# Shaping a nanobody against a BON domain-containing protein

The target is a BON domain-containing protein from Roseateles.

Target sequence: MPAPSDADLAYMAQAALTWNPSLPPGGVRARVEAGWLTLSGEVRWHCQRQDAVNCVRHLPGIAGVNNCITVQPSATHAPFRGAT

Starting nanobody, numbered sequentially along its chain: DVQLVESGGGLVQAGGSLRLSCAASGFTLSDYVMYWGRQAPGKGREWVSGISRNGSLTAYASSVKGRFTISRDNAKNTLYLQMNNLKPEDTALYYCARPRTDTYDGLDDFYWGQGTQVTVSS

All structures and outcomes here are a model's predictions, plausible but untested by experiment.

## CDR3 and its neighbours along the target helix

Trial 1 changes the binder's Pro99 to Asp and Tyr104 to Phe. Both CDR3 residues rest on target Tyr11, and Tyr104 also reaches target Ala7 and Ala10. In predicted binding, the pair versus the starting design is a tie, so the start remains our baseline, the best design so far. Asp99 finds no steady partner, but Phe104 settles against target Tyr11, Gln14 and Ala15, and binder Asp105 gains a salt bridge to target Arg29. Gains and losses may cancel.

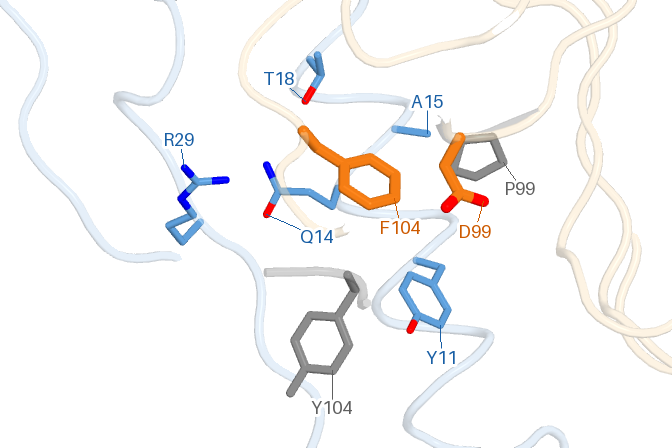
Pro99 to Asp and Tyr104 to Phe near target Tyr11 and Gln14, with the old binder overlaid on the new pose (old side chains gray, new orange, target blue). Dashes in these pictures mark polar contacts in a single prediction; only those that persist from model to model count as bonds in the text.

Trial 2 changes Arg53 to Lys in CDR2 and Phe110 to Lys in CDR3. The arginine forms a salt bridge with target Asp8, and the phenylalanine covers target Thr18 and Trp19. The replacements probably leave the binder holding far less tightly, and the model cannot place it reliably. Position 53 keeps its charge, so the likelier cost is trading a ring for a charge beside the tryptophan.

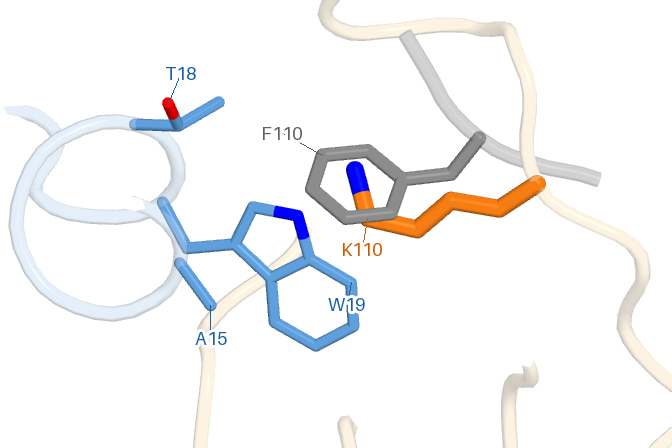
Phe110 to Lys beside target Thr18 and Trp19.

Trial 3 changes Ala97 to Leu and Thr101 to Lys in CDR3. The alanine touches target Trp19, while the threonine grazes target Tyr11. The variant's predicted affinity is lower than the baseline's. No dependable pose emerges, but leucine may be too large for the space.

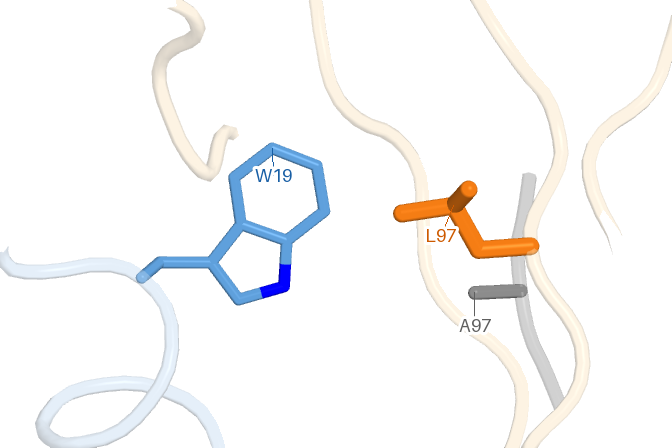
Ala97 to Leu beside target Trp19.

Trial 4 changes Thr103 to Tyr and Tyr104 to Asp, where both old residues make backbone hydrogen bonds to target Tyr11. Against the baseline, computed binding comes out even. Asp104 has no lasting contact, while Tyr103 keeps its bond and adds packing on that tyrosine. One ring may compensate for the other.

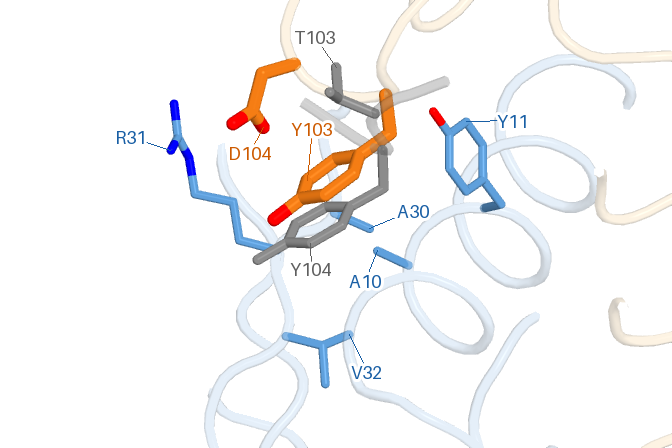
Thr103 to Tyr and Tyr104 to Asp near target Ala10 and Tyr11, with the old binder overlaid.

## CDR1, CDR2 and the patch around target Met12

Trial 5 changes Gly50 to Leu and Tyr104 to Lys. The CDR2 glycine just reaches target Met12, and the tyrosine lies on target Ala7, Ala10 and Tyr11. We expect much weaker binding, and the complex has no settled arrangement. Since position 104 has already lost its ring without a net penalty, crowding at 50 is a reasonable suspect.

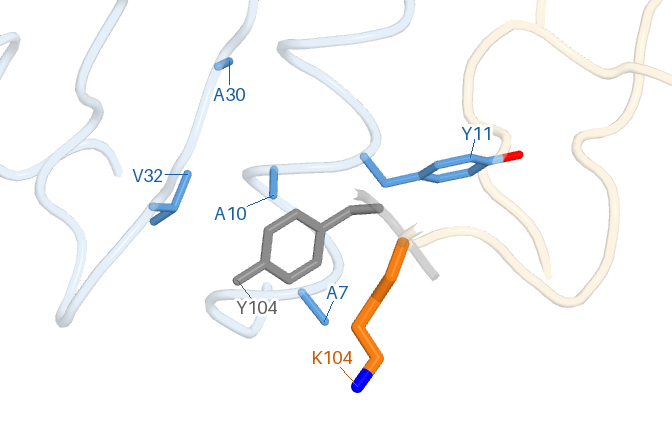
Tyr104 to Lys near target Ala7, Ala10 and Tyr11.

Trial 6 changes Tyr35 to Trp and Phe110 to Glu. The CDR1 tyrosine hydrogen-bonds to the backbone of target Tyr11 and, like the phenylalanine, touches target Trp19. Modelled affinity falls far below the baseline's, with no trustworthy pose. Tryptophan lacks the bonding hydroxyl and glutamate puts charge on a nonpolar surface, so either could be responsible.

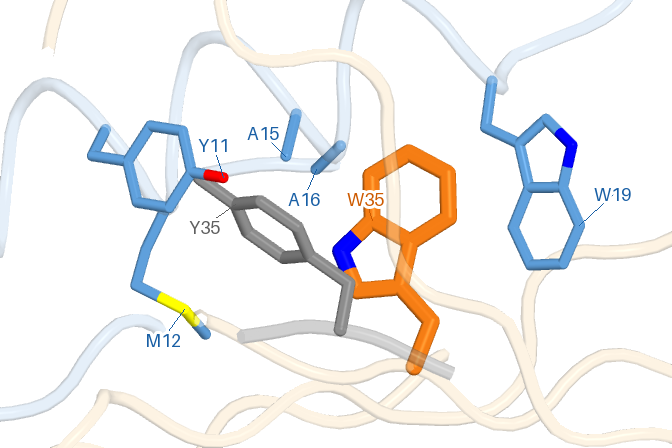
Tyr35 to Trp among target Tyr11, Ala15 and Trp19.

Trial 7 changes Leu57 to Ile and Thr58 to Ala in CDR2. The leucine nestles among target Pro4, Asp8, Leu9, Met12 and Pro60, and the threonine brushes that last proline. In predicted binding, the advantage goes to the baseline. The variant's placement is uncertain, but isoleucine, which branches nearer the backbone, may fit this hollow poorly.

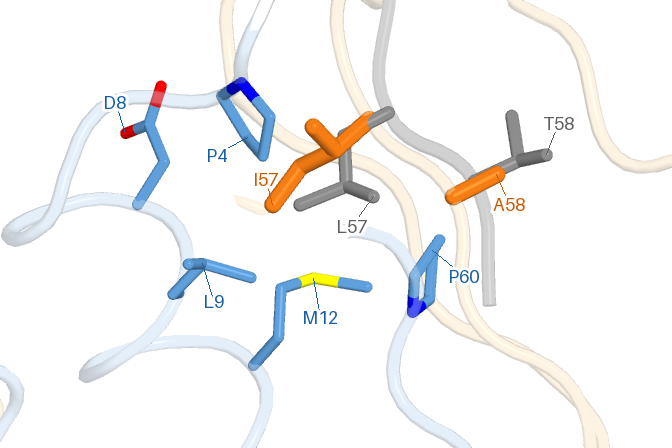
Leu57 to Ile and Thr58 to Ala near target Leu9, Met12 and Pro60.

Trial 8 changes Val33 to Tyr and Tyr35 to Ala in CDR1. The valine contacts target Tyr11 and Met12, and the tyrosine spans target Tyr11, Ala15 and Trp19. The pair is predicted to loosen binding and yields no clear pose. Moving the bulk plausibly crowds one site and empties the other.

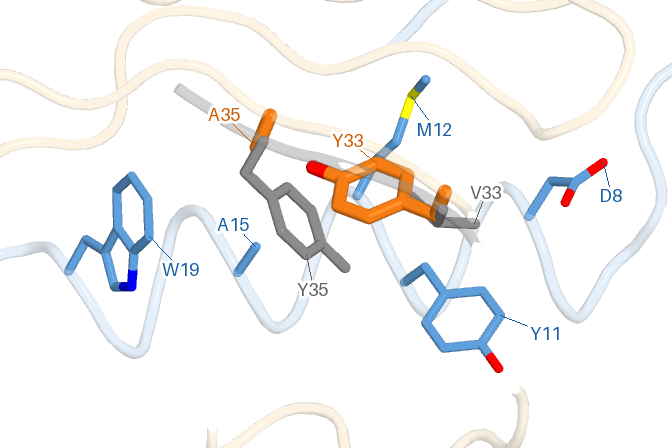
Val33 to Tyr and Tyr35 to Ala facing target Tyr11, Met12 and Trp19.

## Binder position 110 and target Trp19

Trial 9 changes Thr58 to Val, at the edge of target Pro60, and Phe110 to His, over target Thr18 and Trp19. Computed affinity is about the same, so the baseline stays. His110 keeps only the threonine contact, while binder Tyr35 switches its hydrogen bond to target Trp19. A flat histidine ring may be an adequate substitute.

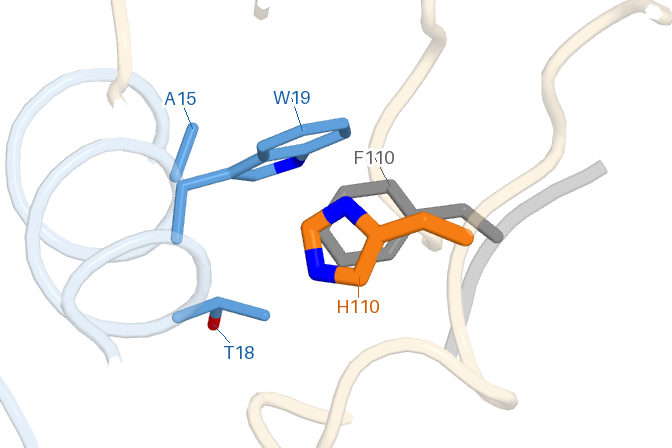
Phe110 to His beside target Thr18 and Trp19.

Trial 10 changes Leu57 to Ile, in the hollow by target Met12, and Phe110 to Ile, against target Trp19. The modelled binding comparison favors the baseline, and the variant's contacts are unresolved. Both sites remain hydrophobic, which suggests that shape matters at one or both.

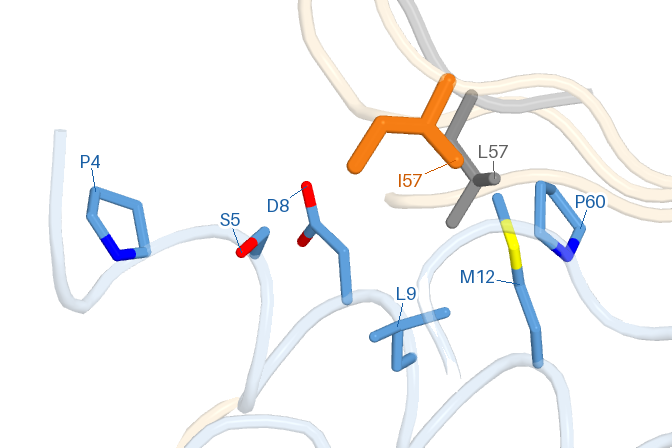
Leu57 to Ile among target Pro4, Met12 and Pro60.

Trial 11 changes Leu107 to Ala and Phe110 to Ala. The leucine lies against target Tyr11 and Gln14, the phenylalanine against target Thr18 and Trp19. The binder is expected to hold less tightly. There is no reliable structure, but two methyl groups presumably cover too little surface.

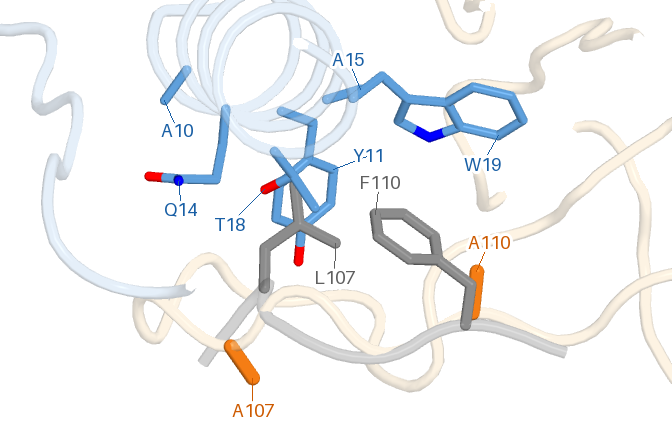
Leu107 to Ala and Phe110 to Ala along target Tyr11, Gln14 and Trp19.

Trial 12 changes Asp108 to Met and Phe110 to Tyr. The aspartate forms a salt bridge with target Arg29, and the ring meets target Thr18 and Trp19. Predicted affinity is higher, and this variant becomes the baseline. Met108 lies against target Gln14 and Gly26, Tyr110 stays on the tryptophan, and binder Tyr104 gains a hydrogen bond to target Gln14. These contacts may outweigh the lost salt bridge, though neither replacement can be credited alone.

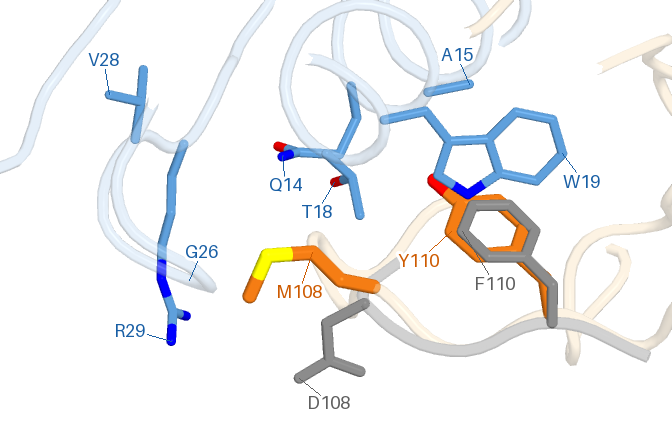
Asp108 to Met and Phe110 to Tyr near target Gln14, Trp19 and Arg29.

## The flanks at target Asp8 and Arg29

Trial 13 changes Ser52 to Lys and Gly106 to Glu. The CDR2 serine sits against target Asp8, and the CDR3 glycine skims target Gln14. In computed binding, the baseline has a large advantage, and the variant cannot be placed with confidence. Although lysine could attract the aspartate, either long side chain may be hard to accommodate.

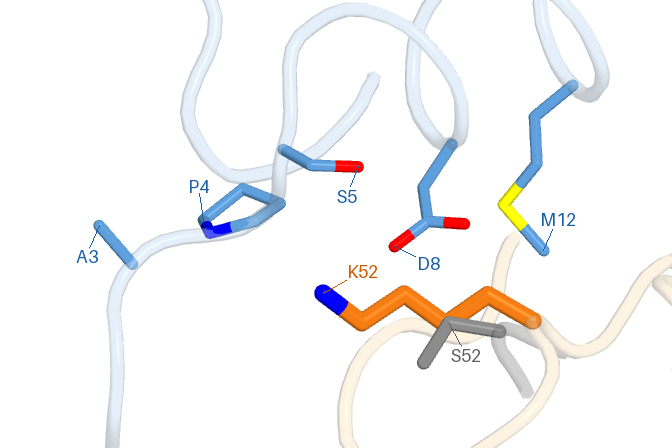
Ser52 to Lys near target Asp8 and Met12.

Trial 14 changes Gly50 to Lys and Leu57 to Tyr. The glycine lightly touches target Met12, which also lines the leucine's hollow. The pair is predicted to weaken binding greatly, leaving no convincing pose. As in trial 5, added bulk near the methionine may keep the surfaces apart.

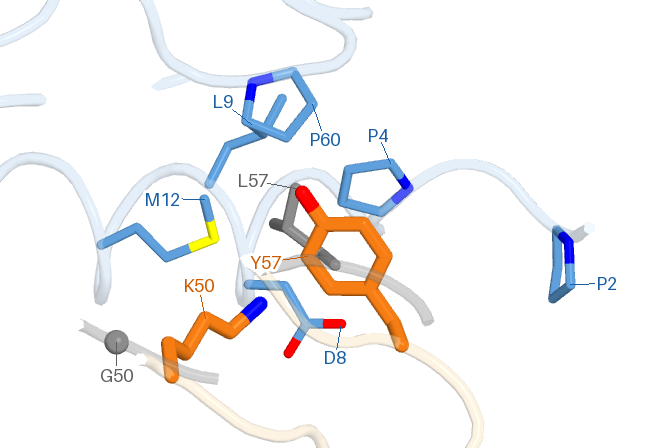
Gly50 to Lys and Leu57 to Tyr around target Leu9, Met12 and Pro60.

Trial 15 changes Arg53 to Lys and Asp102 to Leu. The arginine pairs with target Asp8, while the aspartate hardly reaches target Tyr11. Modelled affinity roughly matches that of the baseline, which is kept. Lys53 loses the salt bridge and Leu102 remains peripheral, suggesting that the bridge is dispensable.

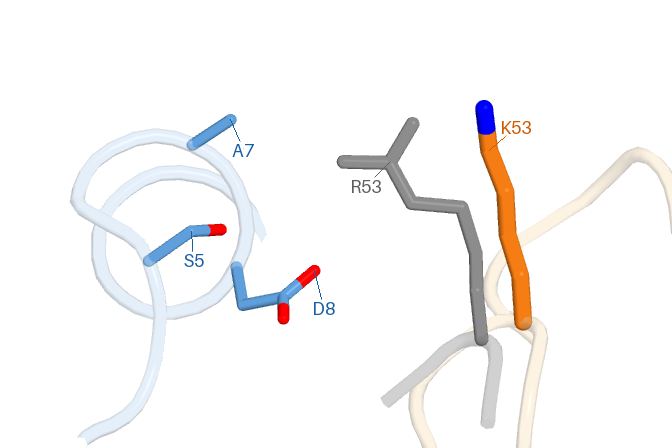
Arg53 to Lys near target Ser5 and Asp8.

Trial 16 changes Thr103 to Glu and Gly106 to Pro. The threonine's backbone bonds to target Tyr11, and the glycine grazes target Gln14. In predicted binding, the advantage goes to the variant, our new baseline. Glu103 keeps the backbone bond, Pro106 presses against target Gln14 and Arg29, and binder Leu107 also reaches that arginine. Proline may add surface and stiffen the loop, though the glutamate could contribute too.

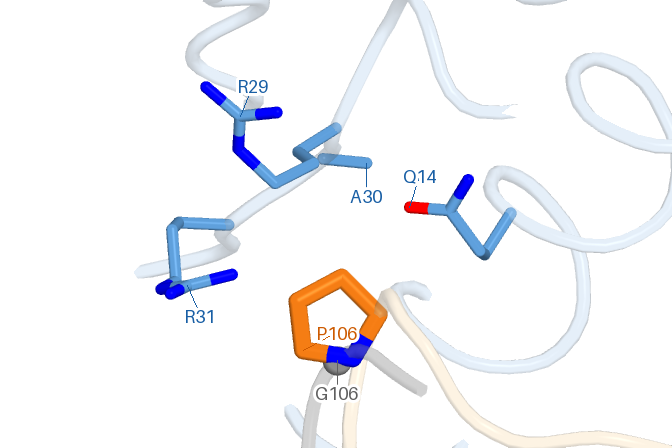
Gly106 to Pro beside target Gln14 and Arg29.

Trial 17 changes Arg53 to Ser, at the salt bridge with target Asp8, and Asp102 to Thr, on the fringe of target Tyr11. The binder is expected to hold more tightly, and both replacements enter the baseline. Ser53 has no steady partner, Thr102 makes a backbone hydrogen bond to the tyrosine, and binder Leu57 takes over from Val33 against target Asp8. The loops may seat better, but the two effects cannot be separated.

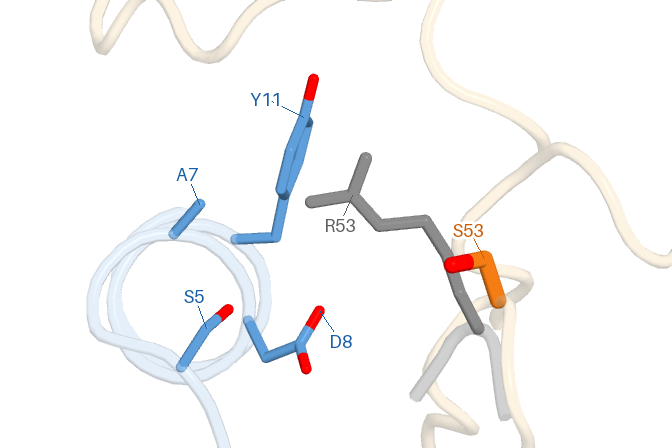
Arg53 to Ser near target Asp8 and Tyr11.

Trial 18 changes Thr101 to Tyr and Pro106 to Gln. The threonine brushes target Tyr11, and the proline rests on target Gln14 and Arg29. Computed affinity is far lower than the baseline's. Tyr101 now leans on target Tyr11, but binder Pro99 and Thr102 lose their hold there. Gln106 makes no stable contact, and the binder's framework Trp47 loses a backbone hydrogen bond with target Trp19. Losing the proline, adding the ring, or both may unsettle CDR3.

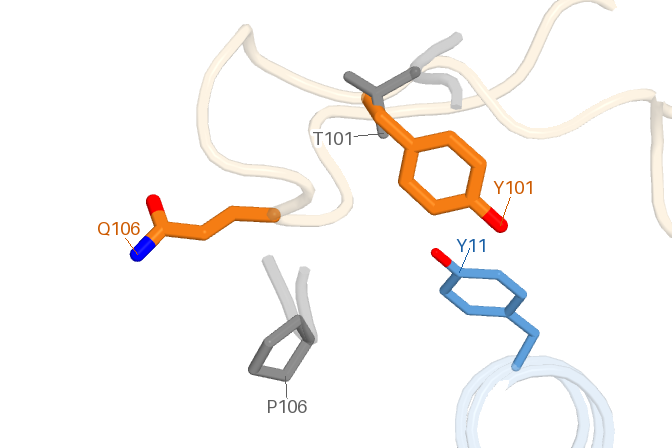
Thr101 to Tyr and Pro106 to Gln with target Tyr11, the old binder overlaid.

## The whole interface

The best design comes from trial 17. It carries Arg53 to Ser, Asp102 to Thr, Thr103 to Glu, Gly106 to Pro, Asp108 to Met and Phe110 to Tyr. It is predicted to bind far better than the start, with moderate confidence in the modelled interface.

Final sequence: DVQLVESGGGLVQAGGSLRLSCAASGFTLSDYVMYWGRQAPGKGREWVSGISSNGSLTAYASSVKGRFTISRDNAKNTLYLQMNNLKPEDTALYYCARPRTTEYDPLMDYYWGQGTQVTVSS

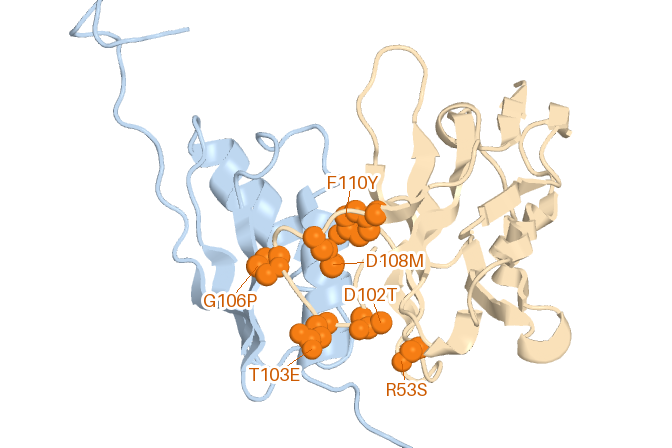
The final complex, with the target pale blue, the binder pale orange and the replaced side chains as orange spheres.

The predictions favor a binder that closely covers target Tyr11, Met12, Ala15 and Trp19. Binder Val33, Tyr35 and Trp47 supply this nonpolar and aromatic core, with Leu57 filling the adjacent hollow. Beside the target's tryptophan, they favor a small residue at binder position 97 and an aromatic ring at 110. In CDR3, the favored arrangement has backbone hydrogen bonds from positions 102 to 104 to target Tyr11, and nonpolar packing from Pro106, Leu107 and Met108. The starting salt bridges to target Asp8 and Arg29 appear expendable.

The predictions argue against bulk at binder positions 50, 52 and 97, reshaping Tyr35 or Leu57, and charged or aliphatic side chains at 110. Because every trial pairs two replacements, each of these single-position preferences remains an inference.